Scientist: An arginine, long and positively charged, sits on a helix at the site we are considering. The target is a ribosomal protein S18 acetylase RimI-like enzyme from Hyphomicrobiales, possibly just one domain of it.

Its sequence is: MPTLNRERGAEVEQNSQIGPAGPDDFPAIRALCNGFLDWCRSRYGENAWFVDRYYTPEQWASLLNSLPRIHAAPDGEILVARLDGKVVGCVMMQRIDKHTCEMKRMFIGPEGRGLGLGRRLAETLVRVAAERGYTTMRLDTGRNHDEALRLYRSLGFMEITPYYEAPPELRNHLVFMEASLAA

The starting minibinder, 64 residues long, is: MSIREQIRDLRAAMFRLAHDTGFPNVFDDDGLDAVMDDDSVDPDVKALFRKYRAKLRELLRQLA

This is the structural model for those sequences.
Amino acid sequence: MPTLNRERGAEVEQNSQIGPAGPDDFPAIRALCNGFLDWCRSRYGENAWFVDRYYTPEQWASLLNSLPRIHAAPDGEILVARLDGKVVGCVMMQRIDKHTCEMKRMFIGPEGRGLGLGRRLAETLVRVAAERGYTTMRLDTGRNHDEALRLYRSLGFMEITPYYEAPPELRNHLVFMEASLAA
Amino acid sequence: MSIREQIRDLRAAMFRLAHDTGFPNVFDDDGLDAVMDDDSVDPDVKALFRKYRAKLRELLRQLA
């Protein structure tokens, strides 16, 4: 009885892993990014033209090809969540300046949902950012992304004024947030 | 689509590209030059910024 209870937690933890992306992960990472874009389209419904206005196909393809450079360590990072060896989620870090980084592209695919992987990805990225010497992490997210907003608030992110200039109509759809990484 | 709407849409596309690639101040006086002068920026990204800048200049001439 006591021996079996001690091993149950280890089995759950062994079924999922968070770690840096390798070169072979990029097809899966691109699929997650495409899935995120499709999810955004479904969330806006009849206003889906809004998504396509800000992510033209040519621009999106260029962005996806540039991810390894944009988020390259040590200034950046790409983390993946694996479930039974399969990439099911990602999150990325980008440098803003010497002390400030940005969390970007948090997405969990259908197979990874409901397992706490979004929280684990975000917590890991916060830890990586602090280890790299960043003292502040920022993010933006859609105002209608309620689950993401709740997650970020639970991690200590607080709403701030915009930290970059955006067209007014886009700015109205965004929430800008910041967390202190200082120990 | 009106010229003003095309300018608005083009600025939004440039803004997202600039932010997503790490150049959030592309509309500042030196912002686009910083992109073009950065050898680590993917050539396809540079080409998009050139295309967008050229189109933006053309549209602004049409308003003048």
């Amino acid at each position: 009885m006591p021996t079996l209870n001690r091993e149950r937690g280890a089995e759950v933890e062994q079924n999922s892993q968070i770690g840096p992306a390798g070169p072979d992960d990029f097809p899966a990472i691109r699929a997650l990014c495409n899935g995120f874009l499709d999810w955004c389209r479904s969330r806006y419904g009849e206003n889906a033209w809004f998504v396509d206005r800000y992510y033209t196909p040519e621009q999106w393809a260029s962005l996806l090809n540039s991810l390894p450079r944009i988020h390259a360590a040590p200034d950046g990072e790409i983390l993946v969540a694996r479930l039974d060896g399969k990439v099911v989620g990602c999150v990325m870090m980008q440098r803003i300046d010497k002390h400030t980084c940005e969390m970007k592209r948090m997405f969990i695919g259908p197979e990874g949902r409901g397992l706490g992987l979004g929280r684990r990805l975000a917590e890991t990225l916060v830890r990586v950012a602090a280890e790299r010497g960043y003292t502040t992490m920022r993010l933006d997210t859609g105002r209608n992304h309620d689950e993401a907003l709740r997650l970020y608030r639970s991690l200590g992110f607080m709403e701030i004024t915009p930290y970059y200039e955006a067209p007014p109509e886009l700015r109205n759809h965004l929430v800008f947030m910041e967390a202190s990484l200082a120990a | 689509m009106s010229i003003r709407e095309q300018i608005r849409d083009l600025r939004a596309a440039m803004f997202r590209l600039a932010h997503d690639t790490g150049f959030p101040n592309v509309f500042d006086d030196d912002g686009l030059d910083a992109v073009m002068d950065d050898d680590s920026v993917d050539p396809d990204v540079k080409a998009l910024f050139r295309k967008y800048r050229a189109k933006l200049r053309e549209l602004l001439r049409q308003l003048a």

Colleague: All structures and binding changes here are computed, and none is measured experimentally. Each candidate is built on the running best and compared with it.

Scientist: What comes of changing Asp42 to Glu in a binder loop?

Colleague: It is predicted to bind far better and becomes the running best. The starting design has no reliable placement, whereas Glu42 lies against target Ser66 and Arg69, forming a salt bridge with the arginine. The charge is unchanged, so the extra methylene probably supplies the necessary reach.

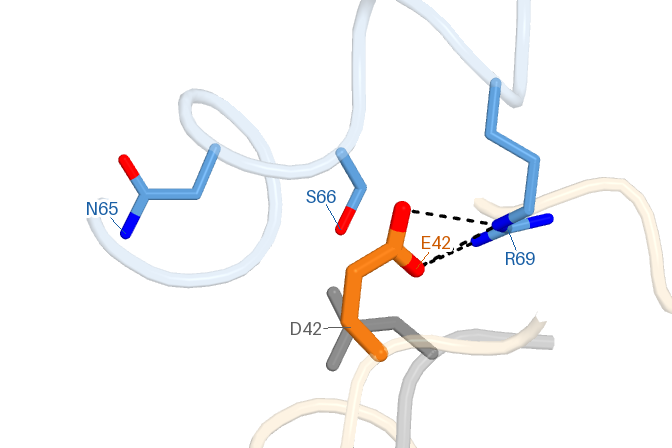
Binder Asp42 to Glu, with the old side chain gray, the new one orange, and target Asn65, Ser66 and Arg69 blue. Throughout, dashed lines are the polar contacts of just the one model drawn; the description keeps to bonds found in a majority of the models.

Scientist: And Val45 to Pro, in the binder's third helix?

Colleague: That is predicted to destabilize the complex greatly. Valine only grazes target Ser62, Ser66 and Arg69, yet with proline no convincing docking remains. Proline lacks a backbone amide hydrogen and may distort the helix. Valine stays.

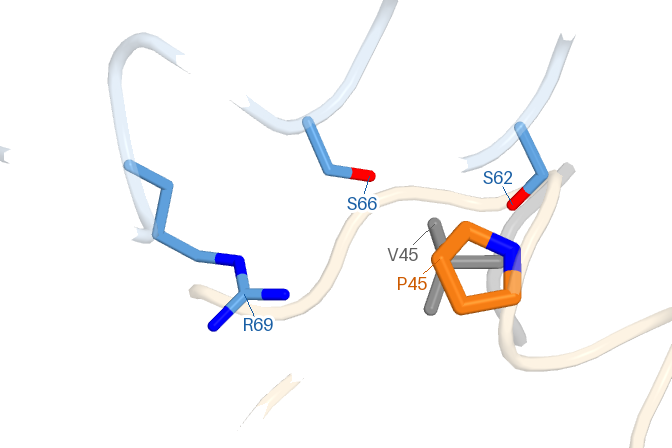
Binder Val45 to Pro, beside target Ser62, Ser66 and Arg69.

Scientist: What about binder Glu42 to Tyr?

Colleague: This candidate is predicted to bind far worse, so Glu42 remains. The binder's placement becomes uncertain, plausibly because a neutral ring cannot replace the salt bridge to target Arg69.

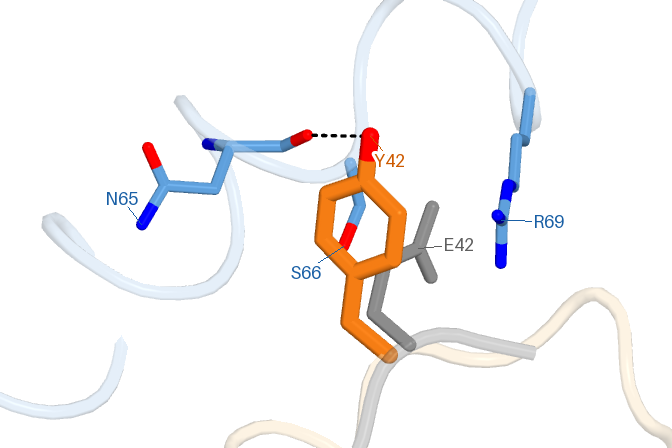
Binder Glu42 to Tyr, near target Ser66 and Arg69.

Scientist: Suppose the binder's first helix takes Ala13 to Thr and Asp20 to His.

Colleague: The pair is predicted to destabilize the complex severely and is dropped. Ala13 only brushes the target, while Asp20 hydrogen-bonds to target Tyr55, rests on Leu63 and pairs with Lys104. Afterward, no dependable arrangement emerges. Losing the acid is a likely cause, though neither substitution is isolated.

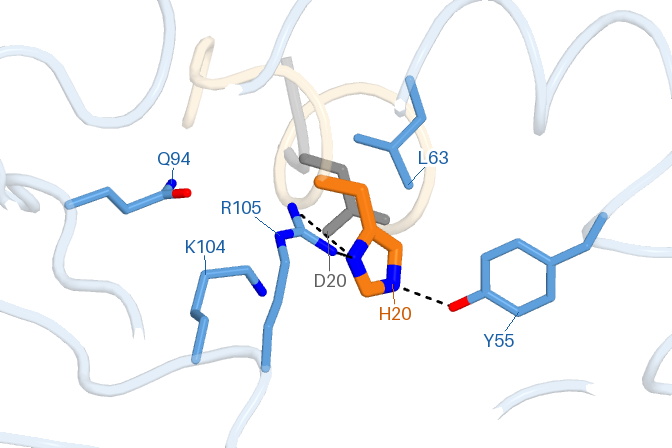
Binder Asp20 to His, with target Tyr55, Leu63 and Lys104.

Scientist: How about Phe15 to Tyr in that helix, with Phe23 to His in the following loop?

Colleague: Together they are predicted to bind worse, and neither is kept. Tyr15 adds a hydrogen bond to the existing contact with target Glu165, but His23 hardly reaches target Arg69, where phenylalanine lies snugly. That lost packing may outweigh the new bond.

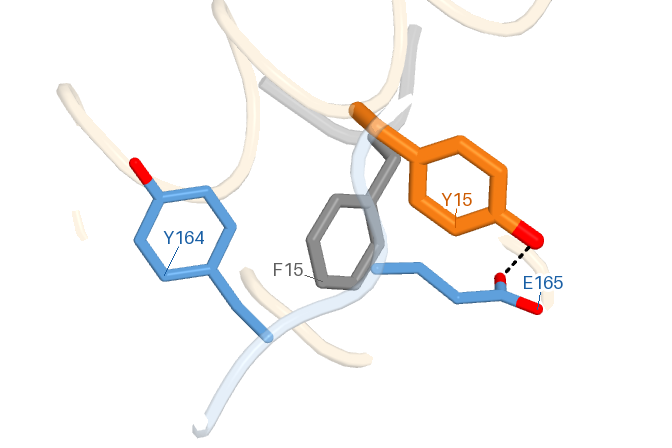
Binder Phe15 to Tyr, beside target Tyr164 and Glu165.

Scientist: And binder Phe15 to Arg with Asp20 to Glu?

Colleague: This combination is predicted to bind better, and both carry forward. Position 15 gives up its contact with target Glu165. Glu20 still rests on target Leu63, but trades the links to Tyr55 and Lys104 for a salt bridge with Arg105. The longer acid may suit this basic patch, although the credit cannot be divided.

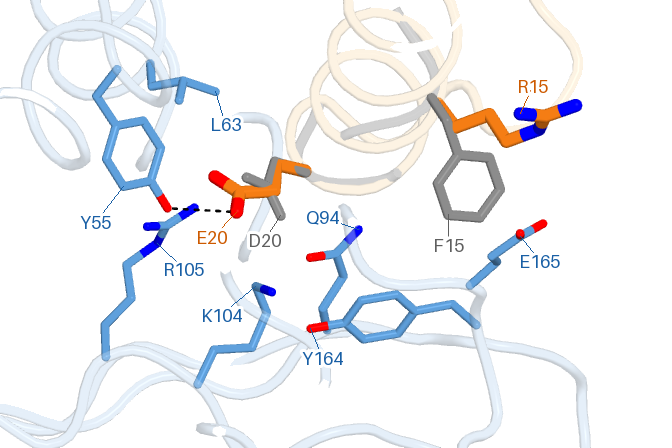
Binder Asp20 to Glu and Phe15 to Arg, with target Lys104, Arg105 and Glu165.

Scientist: What does Leu17 to Glu do in the binder's first helix?

Colleague: It is predicted to destabilize the complex, so leucine stays. Leucine packs against target Gln59, which glutamate scarcely meets, and binder Glu20 loses its packing with target Leu63. A charged group seems a poor replacement for that nonpolar surface.

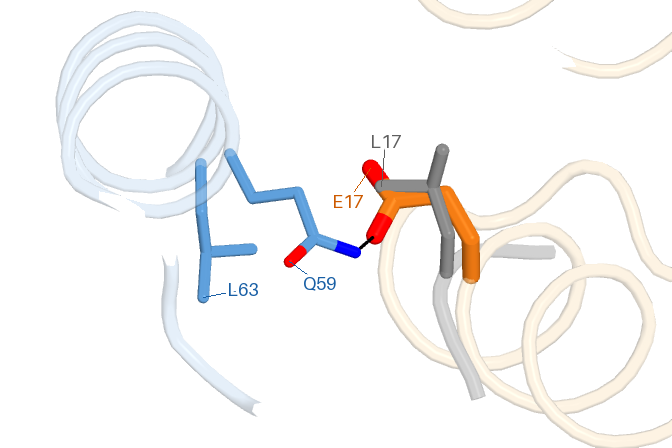
Binder Leu17 to Glu, near target Gln59 and Leu63.

Scientist: Take Asp44 to Asn and Leu48 to Ser, in the binder's third helix.

Colleague: The candidate is predicted to bind much worse and is set aside. Asn44 loses aspartate's hydrogen bond to target Ser62, and the small Ser48 loses leucine's packing against target Glu58 and Gln59. Either loss could loosen this helix's hold.

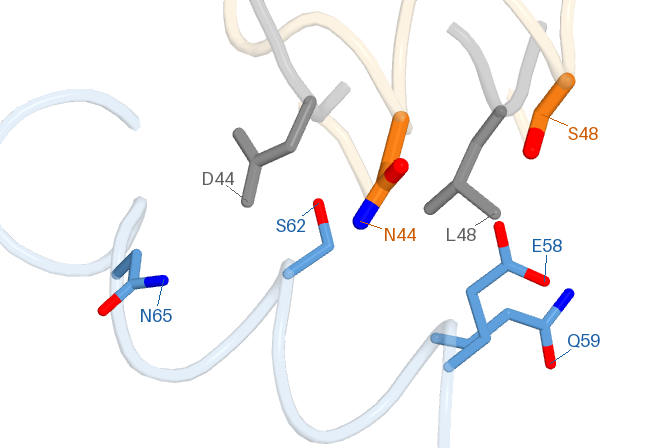
Binder Asp44 to Asn and Leu48 to Ser, with target Glu58, Gln59 and Ser62.

Scientist: What about Arg16 to Met, in the binder's first helix?

Colleague: Methionine is predicted to stabilize the complex and joins the running best. Arginine packs only against target Tyr54, while methionine also reaches Ala166, Pro167 and Leu170. A flexible, uncharged chain appears to suit this hydrophobic patch. Binder Ala13, Arg15 and His19 gain packing too.

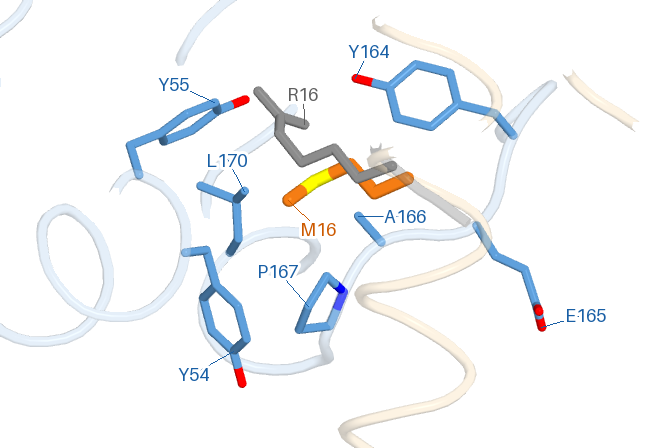
Binder Arg16 to Met, among target Tyr54, Ala166, Pro167 and Leu170.

Scientist: And binder Leu17 to Phe?

Colleague: It is predicted to bind about equally well, so Leu17 is retained. Both side chains lie against target Gln59, suggesting that either bulky nonpolar group serves. Elsewhere, gains and losses may cancel.

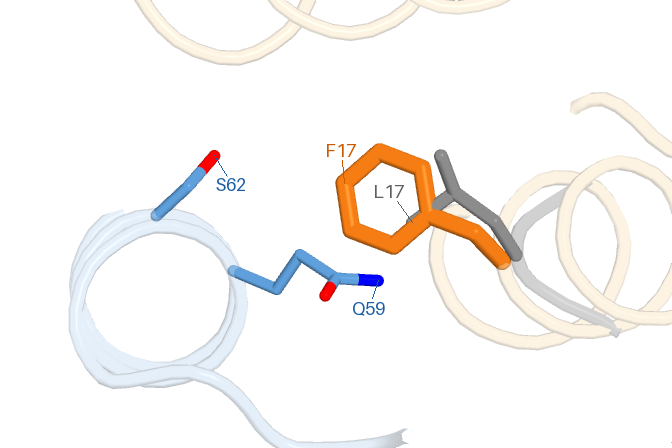
Binder Leu17 to Phe, beside target Gln59 and Ser62.

Scientist: How does Met1 to Glu, at the binder's tip, fare with Glu42 to Thr?

Colleague: That pair is predicted to bind worse and is discarded. Position 1 loses only a faint contact with target Arg53. Thr42 loses the salt bridge to target Arg69 and merely skims Ser66, which seems the likelier cause.

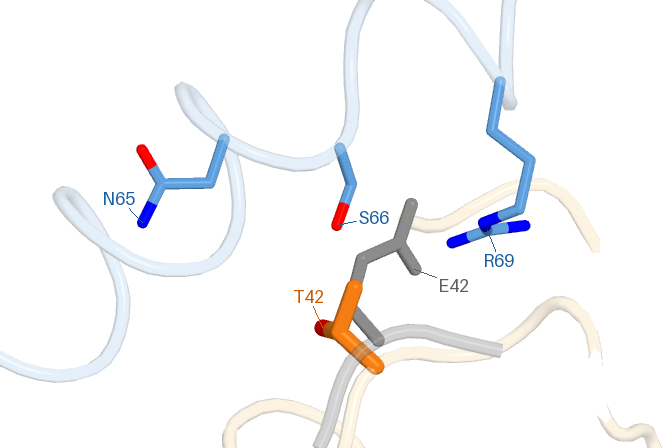
Binder Glu42 to Thr, near target Ser66 and Arg69.

Scientist: What happens with Gly22 to Gln, just after the binder's first helix?

Colleague: It is predicted to destabilize the complex greatly, so glycine stays. Glycine hardly meets target Gln94, whereas glutamine packs against it and hydrogen-bonds to the Arg95 backbone. However, binder Met16 loses target Ala166, and the third helix loses contacts with target Ser62. Perhaps a side chain here reshapes the loop and shifts the binder.

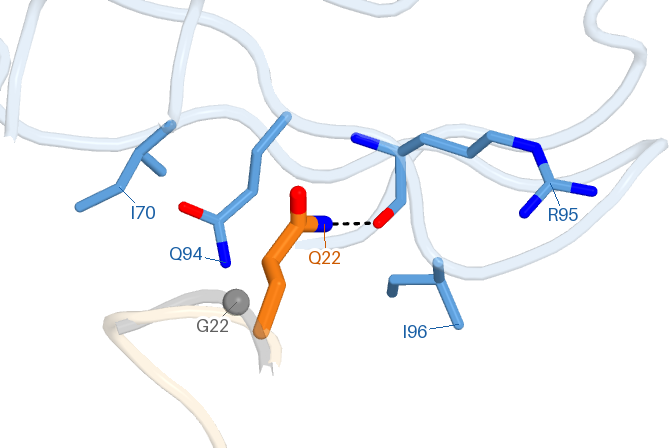
Binder Gly22 to Gln, with target Gln94 and Arg95.

Scientist: And Asp9 to Glu with Leu17 to Ala, both in the binder's first helix?

Colleague: This candidate is predicted to bind far worse, and neither substitution survives. Glu9 gains a salt bridge to target Arg53 but remains near the similarly charged Glu169. Ala17 gives up most of the contact with target Gln59, so lost bulk may contribute.

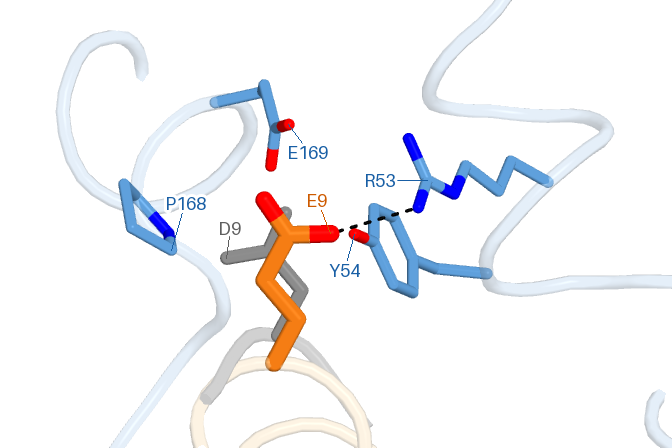
Binder Asp9 to Glu, near target Arg53 and Glu169.

Scientist: What about Ala12 to Asp in the same helix?

Colleague: Aspartate is predicted to destabilize the complex, leaving Ala12 in place. Both residues touch target Pro167, but binder Met16 loses target Ala166 and binder Leu17 loses target Gln59. A charge may be unwelcome beside the nonpolar proline ring.

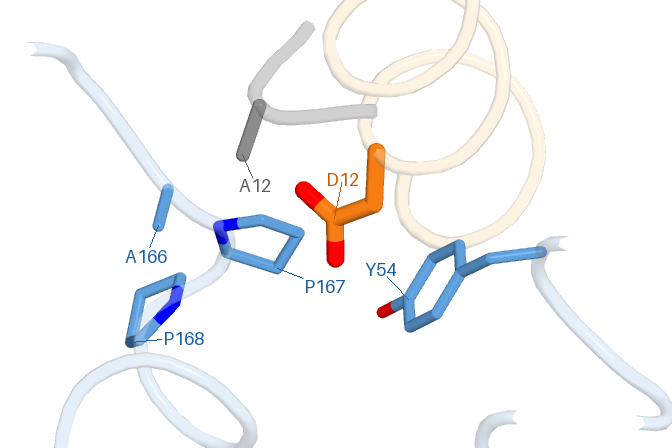
Binder Ala12 to Asp, beside target Ala166 and Pro167.

Scientist: Suppose the binder takes Glu20 to Asp and Glu42 to Ile.

Colleague: It is predicted to bind far worse, with no trustworthy placement, so both glutamates stay. In the running best, Glu20 touches the target only lightly, while Glu42 pairs with target Arg69. Isoleucine cannot do that, and earlier candidates dock with Asp20, so suspicion falls mainly on position 42.

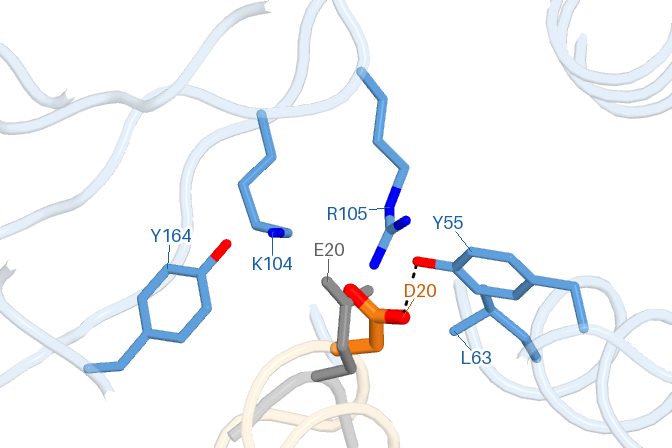
Binder Glu20 to Asp, with target Tyr55, Lys104 and Arg105.

Scientist: How about Met14 to Ile and Thr21 to Met, in the binder's first helix?

Colleague: These are predicted to stabilize the complex, and both enter the running best. Position 14 has no persistent target contact either way. Met21 keeps the backbone hydrogen bond to target Arg69 and adds packing against Ser62 and Leu63. Its longer chain plausibly helps, though an indirect effect of Ile14 remains possible.

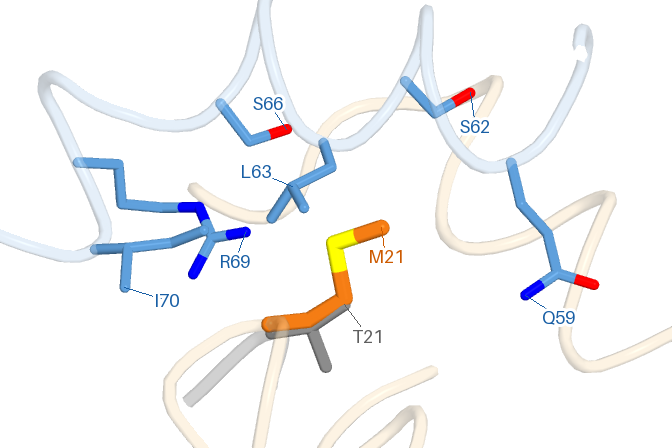
Binder Thr21 to Met, among target Ser62, Leu63 and Arg69.

Scientist: And binder Glu20 to His with Gly22 to Arg?

Colleague: That candidate is predicted to bind much worse and is not kept. Glu20 now forms salt bridges with target Lys104 and Arg105, which histidine replaces with a hydrogen bond to Lys104 and packing against Tyr164. Arg22 adds packing against target Ile70 and Gln94 and pairs with Asp75, but approaches the positive Arg95. Lost attraction, new repulsion or loop strain could each matter.

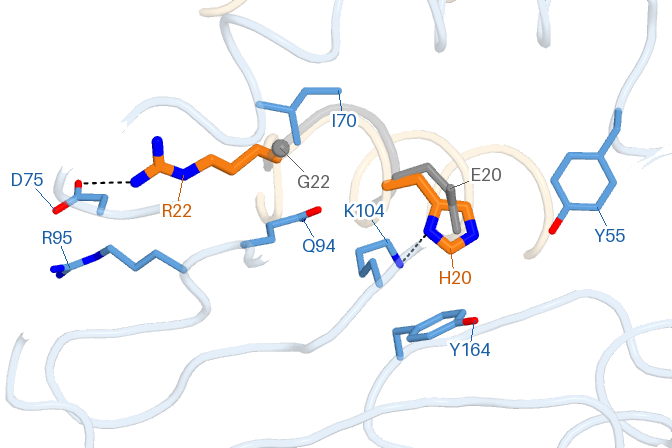
Binder Glu20 to His and Gly22 to Arg, with target Asp75, Arg95, Lys104 and Tyr164.

Scientist: Which design is best overall?

Colleague: The one combining Met14 to Ile, Phe15 to Arg, Arg16 to Met, Asp20 to Glu, Thr21 to Met and Asp42 to Glu. It is predicted to bind far better than the start, with a confidently modelled interface.

Its sequence is: MSIREQIRDLRAAIRMLAHEMGFPNVFDDDGLDAVMDDDSVEPDVKALFRKYRAKLRELLRQLA

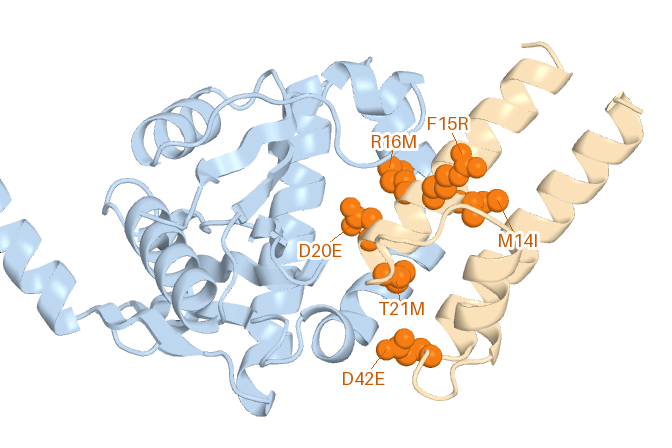
The whole final complex, with the target pale blue, the binder pale orange and side chains differing from the start as orange spheres.

Scientist: So what does this target want from a binder?

Colleague: The predictions most clearly favor glutamate at binder position 42, reaching target Arg69, and methionine at 16, against target Tyr54, Ala166, Pro167 and Leu170. Paired substitutions give less direct support to binder Glu20 beside target Lys104 and Arg105, binder Met21 against target Ser62 and Leu63, and binder Asp44 and Leu48 along the target's Glu58 to Ser62 stretch.

On the binder, they also favor a bulky nonpolar residue at 17, alanine at 12, glycine at 22 and probably phenylalanine at 23. They disfavor proline at 45, acids at 12 or 17, and shortening or neutralizing Glu42.